Biochemist: The target is a recombinase family protein from Amycolatopsis: MTTEAFPELQALATKLIALPPADVPASKLPTVYGYVSAEQATPGYADACADVLTWWSVARGWRLSLVFRDIGIESTALIRPGFTAATDVLRLPEASGLLVISHGHLSPTRSVADRLALAVRRTGTTLRILADELVETPT

The starting minibinder is: MELSPETRRLLEEVEELAARHPFARIDVDFGGEPVIRPPQSPEYDPAAVYRHAEERFLRFLGLL

Backbone model:
């Protein structure tokens, strides 16, 4: 069921590898956090997702600090340890956003994904979804 | 929703690691140990960060 995430991850990585690192001084890097989920504990997949988020953060000039991961958790769960921890950290004054690979990492079920996205917005920070932003990068 | 006491303690530990390693990425799993990803440099080196992530990703794909 989640095999599409692997081809999607490769497609996103291909687009990111073409982008140079942003020219931002270390003292000006906004801090962002990451969130990765996987219902199956496929070896290396969560690491690869976090590496793709790292590429994105370097290309955009963000400091990706913590990546919270929910591995082996049902994709329809509204309460998840990693996501809950991420929303706690987003309340820190330095938090500038939460990076996620795709809506599927919130949930393949739209209503669940929307509720998790709302939870991020209620922290006062920006939810950034890589798959959406790469489709929408006109410049 | 509520964090378990162990999850809250984990977040407290990770904050200290992040302070000591301001440019390293730290991966956090529920129930596991936090993992500091190279490079673990006090200096910001985006090219090195990029190359480390690329190498791990290519290994995941079986291309290295």
């Amino acid at each position: 069921m989640t095999t599409e995430a692997f081809p999607e991850l490769q497609a996103l990585a291909t687009k990111l590898i073409a982008l140079p690192p942003a020219d931002v001084p270390a003292s000006k890097l906004p801090t962002v956090y990451g969130y990765v989920s996987a219902e199956q504990a496929t070896p290396g997949y969560a690491d690869a997702c976090a590496d793709v988020l790292t590429w994105w953060s370097v290309a955009r000039g963000w400091r990706l600090s913590l990546v919270f991961r929910d591995i082996g958790i049902e994709s329809t769960a509204l309460i998840r340890p990693g996501f809950t921890a991420a929303t706690d950290v987003l309340r820190l004054p330095e938090a500038s956003g939460l990076l996620v690979i795709s809506h599927g990492h919130l949930s393949p079920t739209r209503s669940v994904a929307d509720r998790l996205a709302l939870a991020v917005r209620r922290t006062g920070t920006t939810l950034r979804i890589l798959a959406d932003e790469l489709v929408e990068t006109p410049t | 929703m509520e964090l378990s006491p162990e999850t809250r303690r984990l977040l407290e530990e990770v904050e200290e690691l992040a302070a000591r390693h301001p440019f390293a990425r730290i991966d956090v799993d529920f129930g596991g140990e936090p993992v500091i990803r190279p490079p673990q440099s006090p200096e910001y080196d985006p090219a090195a960060v990029y190359r480390h992530a690329e190498e791990r990703f290519l290994r995941f794909l079986g291309l290295l």

All structures and outcomes here are computed predictions, untested by experiment.

The first round mutates the binder with A19R+F23Y. Helical A19 has no steady contact, while loop residue F23 rests against target A26, L29 and R63. Is the predicted binder better or worse?

Structural biologist: Neither; it stays comparable, so the starting design remains the parent. R19 finds no partner, and Y23 touches only target A26, suggesting that the other ring contacts are dispensable.

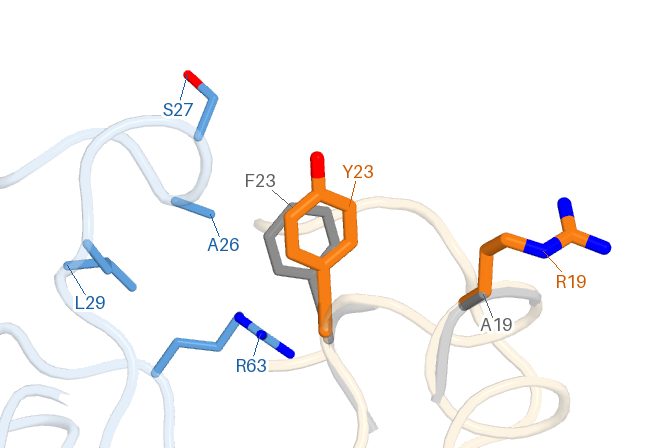
F23Y and A19R with target A26, L29 and R63; close-ups show old side chains gray, new ones orange and target residues blue. Dashes in these pictures mark polar contacts in a single prediction; the discussion ignores those that don't recur across predictions.

Biochemist: Next is R25L+V49F. Loop residue R25 forms a salt bridge with target D51 and hydrogen-bonds to target T54 and the A50 backbone. V49, in the second helix, touches target V58. Does predicted binding weaken or strengthen?

Structural biologist: It weakens sharply, and no reliable bound arrangement emerges. Leucine cannot make arginine's polar contacts, and phenylalanine may crowd the helix; either could be responsible.

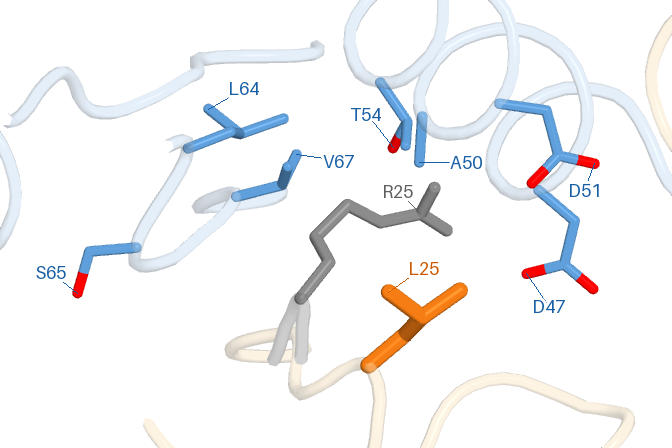
R25L with target A50, D51 and T54.

Biochemist: In I26V+E54R, strand residue I26 pairs its backbone with target S65 and V67 and touches target L66. Helical E54 lies against target W55. Which way does predicted affinity shift?

Structural biologist: Upward, making this the parent. V26 and R54 keep the same partners, while binder Y50 gains a hydrogen bond to target W55 and binder L58 settles against that ring. Closer helix packing may help, but neither mutation can be credited alone.

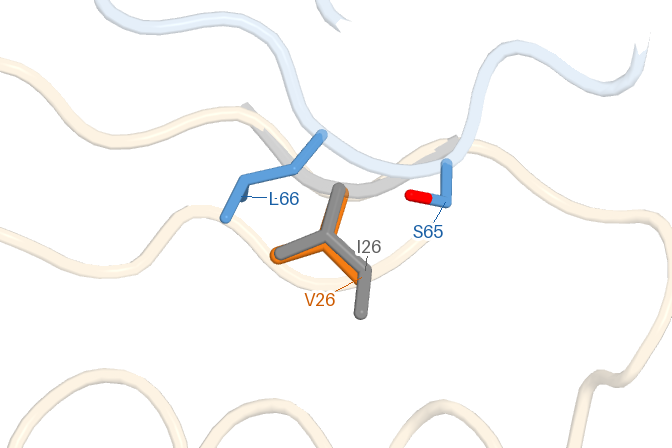
I26V with target S65 and L66.

Biochemist: With F23I+D29A, F23 now touches just target A26, and strand residue D29 contacts target I71 and forms a salt bridge with target R69. Tighter or looser than the parent, as modelled?

Structural biologist: Much looser. I23 has no steady partner, and A29 touches target R69 without balancing its charge. The lost salt bridge is a plausible cause, though the loop changes too.

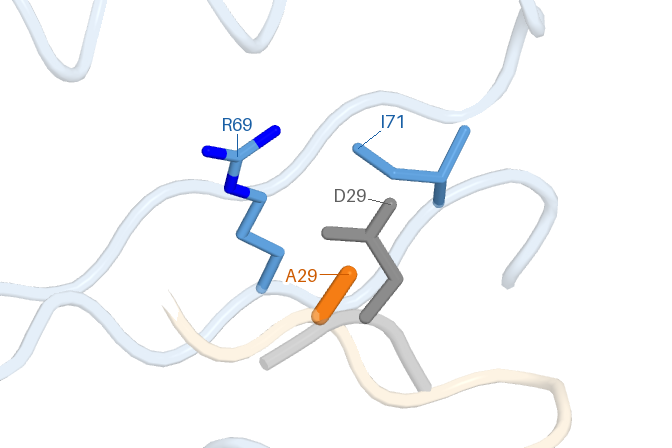
D29A with target R69 and I71.

Biochemist: What is the computed verdict on F30Y+A53P? Strand residue F30 nestles among target F68, P81, G82 and A85, its backbone pairing with target R69 and I71. Helical A53 meets target D51, T54 and W55.

Structural biologist: Strongly unfavourable, with no dependable placement on the target. Proline tends to break helices, and tyrosine brings a hydroxyl into a largely nonpolar pocket, so both are suspects.

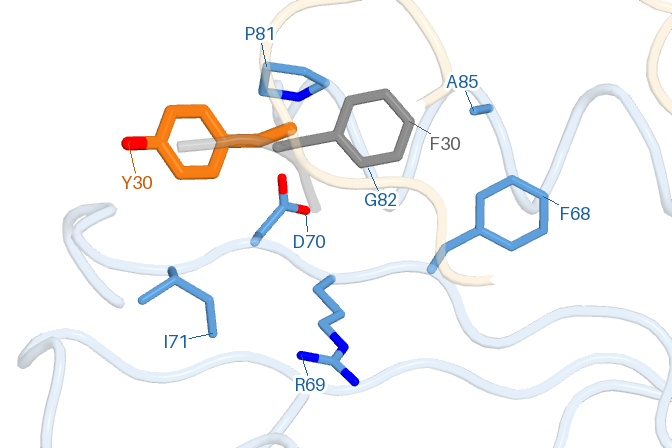
F30Y with target F68, P81, G82 and A85.

Biochemist: F30L+F60I changes that pocket residue and helical F60, which contacts target F6, G44, Y45 and A48. A better or worse binder in the prediction?

Structural biologist: Far worse; again the complex cannot be placed with confidence. Both replacements are hydrophobic, so the size and flat shape of one or both rings probably matter.

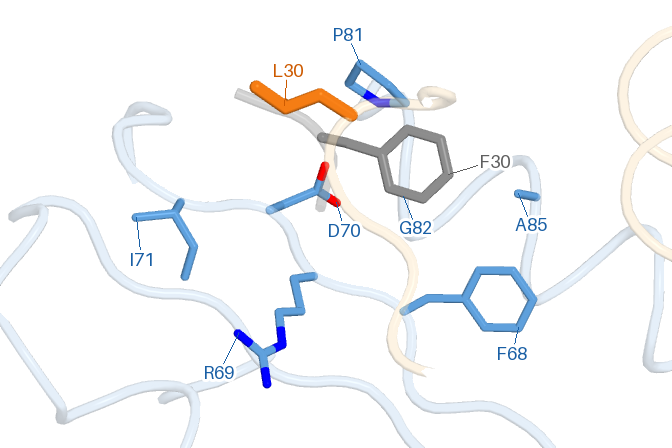
F30L with target F68, P81, G82 and A85.

Biochemist: Take L3H+V26H. L3, in the opening loop, touches target D88 and L92; V26 pairs with the target strand beside its L66. Is binding expected to strengthen or weaken?

Structural biologist: To weaken greatly. The binder shifts, H3 lies against target R91 and L92, and H26 loses the pairing. A polar ring may fit poorly where valine and isoleucine both sit well.

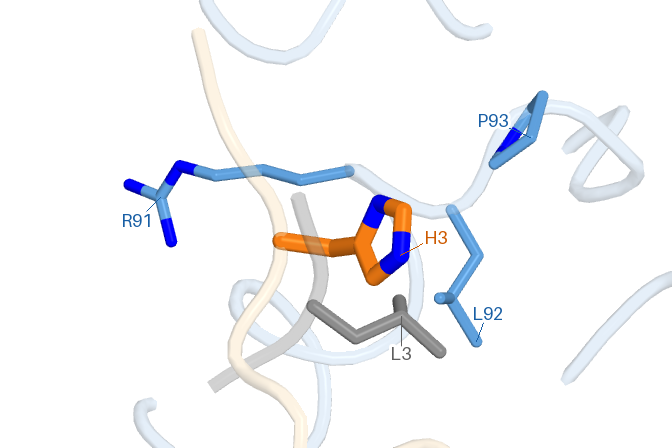
L3H with target R91, L92 and P93, the old binder overlaid on the new pose.

Biochemist: V14A+A19R alters the first helix, where V14 touches target L66 and A19 has no lasting contact. Where does predicted affinity go?

Structural biologist: Up, and both mutations are carried forward. A14 only grazes target L66, and R19 remains unpartnered. Binder L3 moves onto target T84 and A85, and binder R8 forms a salt bridge with target D88. The smaller residue may let the helix reseat, since A19R brought no gain alongside F23Y, but that is an inference.

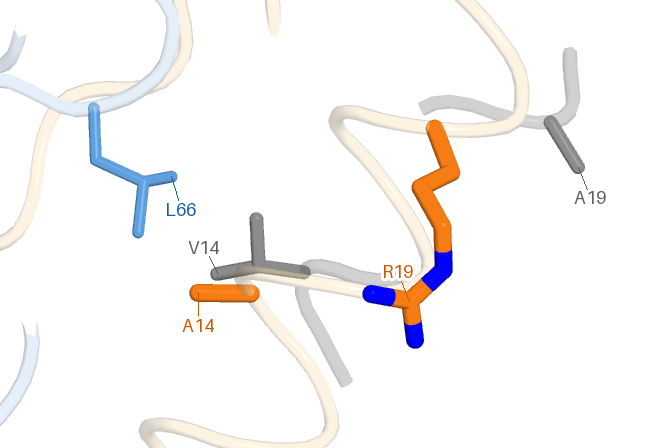
V14A and A19R with target L66.

Biochemist: In L3K+F57Y, L3 contacts target T84, A85 and D88, while helical F57 sits among target L9, A13, A48, V52 and W55. Is modelled binding tighter or looser?

Structural biologist: About the same, so the parent stays. Y57 keeps those contacts and hydrogen-bonds to the target L9 backbone. K3 forms a salt bridge with target D88 as binder R8 loses its own, so gains and losses may cancel.

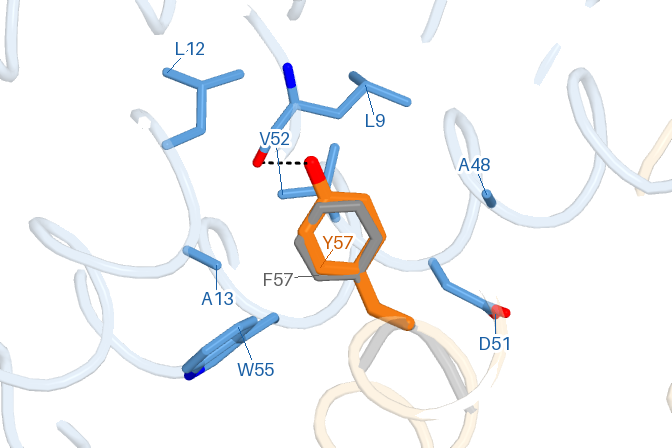
F57Y with target L9, A13, A48, V52 and W55.

Biochemist: What verdict do the predictions give A14S+F30V? A14 skims target L66, and F30 fills the pocket by target F68 and P81.

Structural biologist: Very unfavourable. S14 touches target L66, but V30 leaves the pocket for target D70 and I71 and loses its backbone bond to the latter. Valine seems too short, although serine may also cost something.

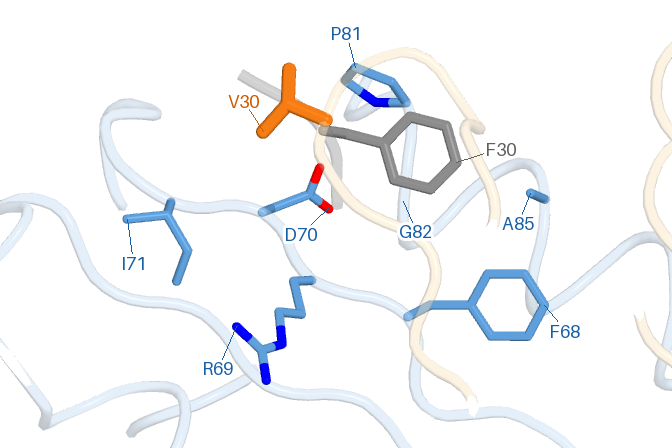
F30V with target F68, D70, I71 and P81.

Biochemist: Now H21Y+V28E. The backbone of loop residue H21 hydrogen-bonds to target R63, and V28 pairs with target V67 and R69. Does the predicted binder improve or worsen?

Structural biologist: It worsens greatly. The binder moves, and neither new residue holds a steady contact. A charge in this closely paired strand is probably costly, though Y21 may contribute.

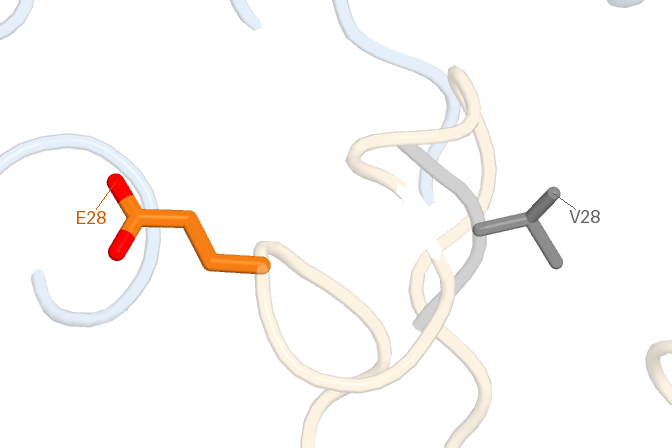
V28E, with the old binder overlaid on the new pose and no target residue near enough to draw.

Biochemist: Does V28I+R54K weaken or strengthen computed binding? V28 makes that strand pairing, and R54 leans on target W55.

Structural biologist: Neither; it holds steady, and the parent is retained. I28 preserves the pairing and reaches target F68, while K54 still meets target W55. Both swaps conserve the chemistry, which probably explains the tolerance.

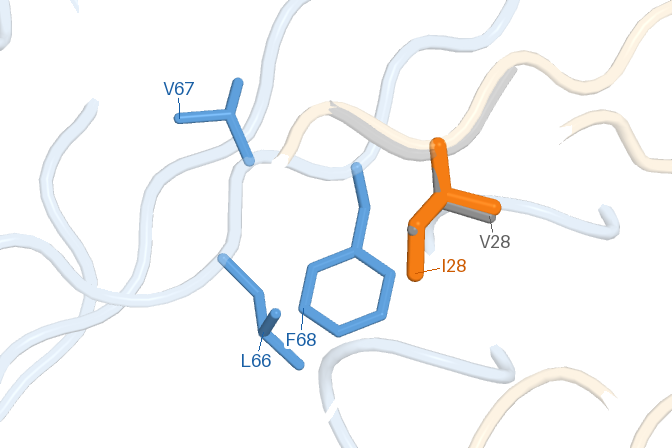
V28I with target L66, V67 and F68.

Biochemist: V26I+F30Y changes V26, beside target L66, and F30, against target F68, P81, G82 and A85. Which direction for predicted affinity?

Structural biologist: Steeply downward. I26 keeps valine's contacts, but Y30 loses target F68, and binder L11 loses target A85. The starting design accommodates isoleucine, so the added hydroxyl is the likelier problem.

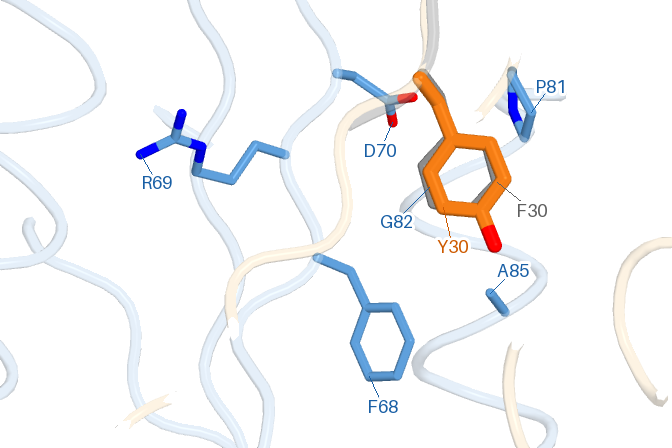
F30Y with target F68, P81, G82 and A85.

Biochemist: In V49A+L63R, V49 touches target V58, and L63, in the binder's tail, just brushes target A13. Should the modelled complex be tighter or looser?

Structural biologist: Tighter, and it becomes the parent. Binder R63 hydrogen-bonds to target Q10 and T14 and lies against target A13, while the binder L61 backbone also bonds to target Q10. A49 makes only glancing contact. Arginine's long, polar side chain plausibly secures the tail, though its effect is not isolated.

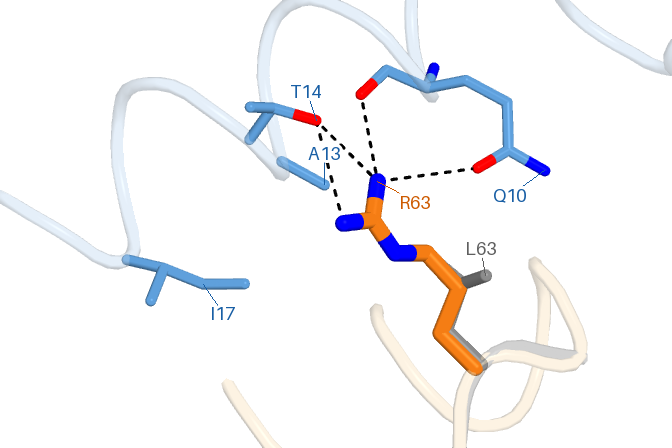
L63R with target Q10, A13 and T14.

Biochemist: And the predicted verdict on A24L+V28A? The backbone of loop residue A24 bonds to target R63; V28 pairs with target V67 and R69.

Structural biologist: Heavily unfavourable. L24 loses that bond, and A28 touches target F68 but no longer pairs with target R69. Leucine may distort the loop, and alanine favours strands less than valine or isoleucine does.

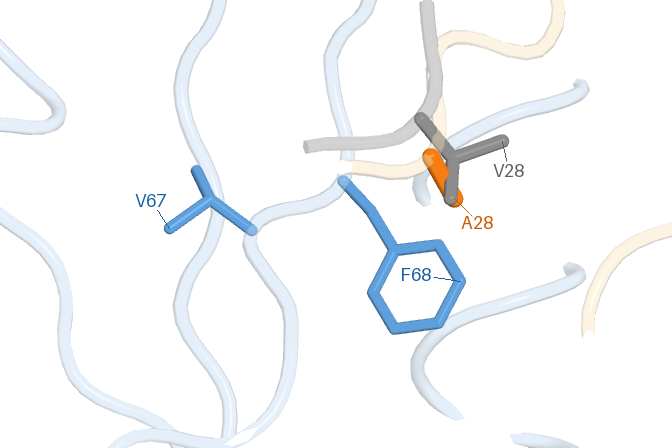
V28A with target V67 and F68.

Biochemist: F30Y+R63L changes the ring beside target F68 and the arginine bonded to target Q10 and T14. A better or worse predicted binder?

Structural biologist: Much worse. Y30 loses target F68 and its pairing with target I71, while L63 scarcely reaches target Q10. Both anchors appear to suffer, so the blame cannot be divided.

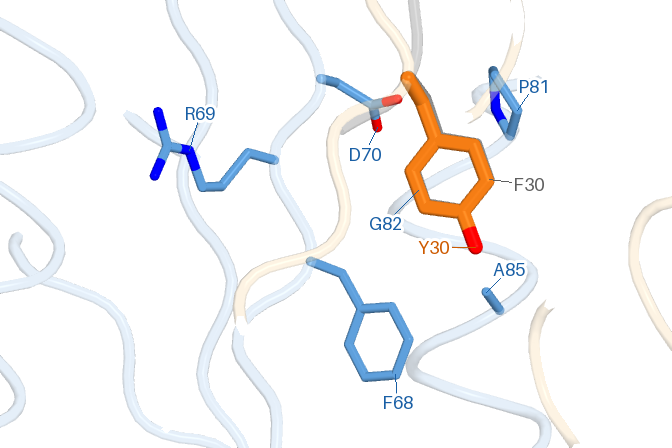
F30Y with target F68, P81, G82 and A85.

Biochemist: In L3K+L61I, L3 rests on target T84, A85 and D88, and helical L61 on target F6, L9 and Q10. Does modelled binding strengthen or weaken?

Structural biologist: It weakens. K3 again forms a salt bridge with target D88, I61 loses target F6, and binder R63 slips off target A13. L3K was tolerated alongside F57Y, so isoleucine's branching near the backbone is the likelier culprit.

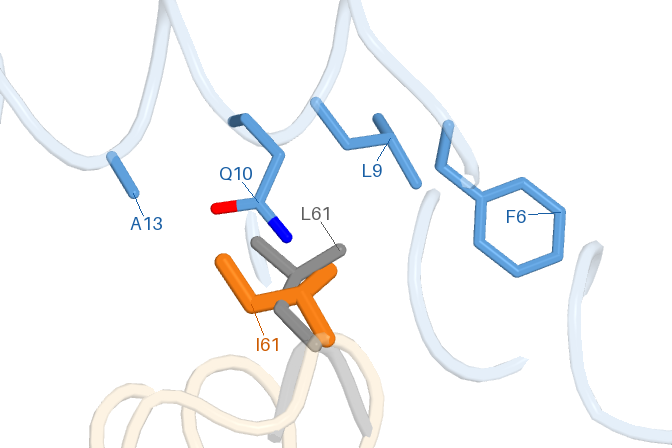
L61I with target F6, L9 and Q10.

Biochemist: Consider F23L+D27E. F23 touches target A26; strand residue D27 forms a salt bridge with target R69, near the like-charged target D47. How does predicted affinity move?

Structural biologist: Downward. E27 keeps both charge interactions and adds contact with target V67, but L23 has no steady partner, and binder A18 and H21 lose their backbone bonds to target R63. An aromatic ring may support this loop, although the longer acid could also disturb it.

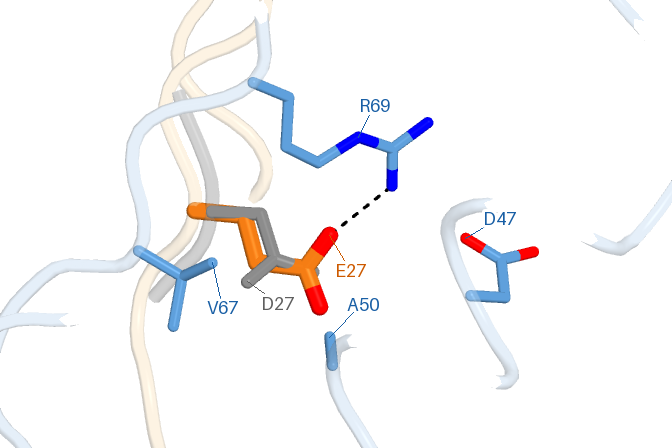
D27E with target D47, V67 and R69.

Biochemist: Which design is best overall?

Structural biologist: The one carrying V14A+A19R+I26V+V49A+E54R+L63R, predicted to bind far better than the start: MELSPETRRLLEEAEELARRHPFARVDVDFGGEPVIRPPQSPEYDPAAAYRHARERFLRFLGRL

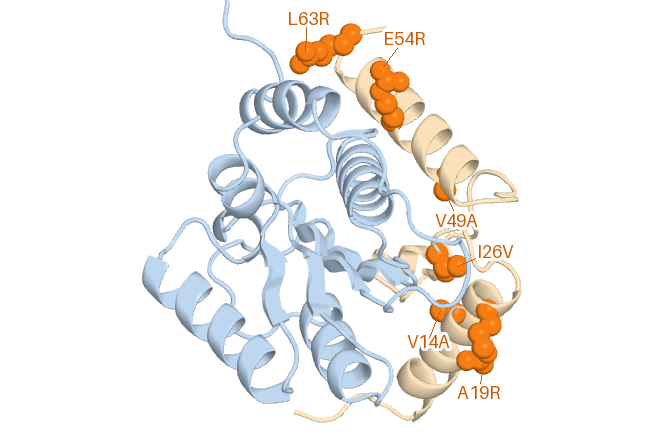
The final complex, with the target pale blue, the binder pale orange and side chains differing from the start as orange spheres.

Biochemist: What does this target want from a binder?

Structural biologist: The predictions favour a strand paired along target S65 to I71, with valine or isoleucine at binder positions 26 and 28 and phenylalanine at 30, beside target F68. They favour keeping binder D27 and D29 against target R69, R25 against target D51, and an aromatic residue at 23.

On the binder's second helix, they favour aromatic rings at 50, 57 and 60 and leucine at 61, covering the hydrophobic surface from target F6 to target W55. Alanine at 14 and 49 and arginine at 54 and 63 accompany the predicted gains, with binder R63 reaching target Q10 and T14.

Because mutations come in pairs, individual assignments remain inferences. Still, the predictions argue against replacing binder F30, putting polar residues at 26 or 28, shrinking 28, stripping the charge from 25 or 29, or placing proline in the second helix.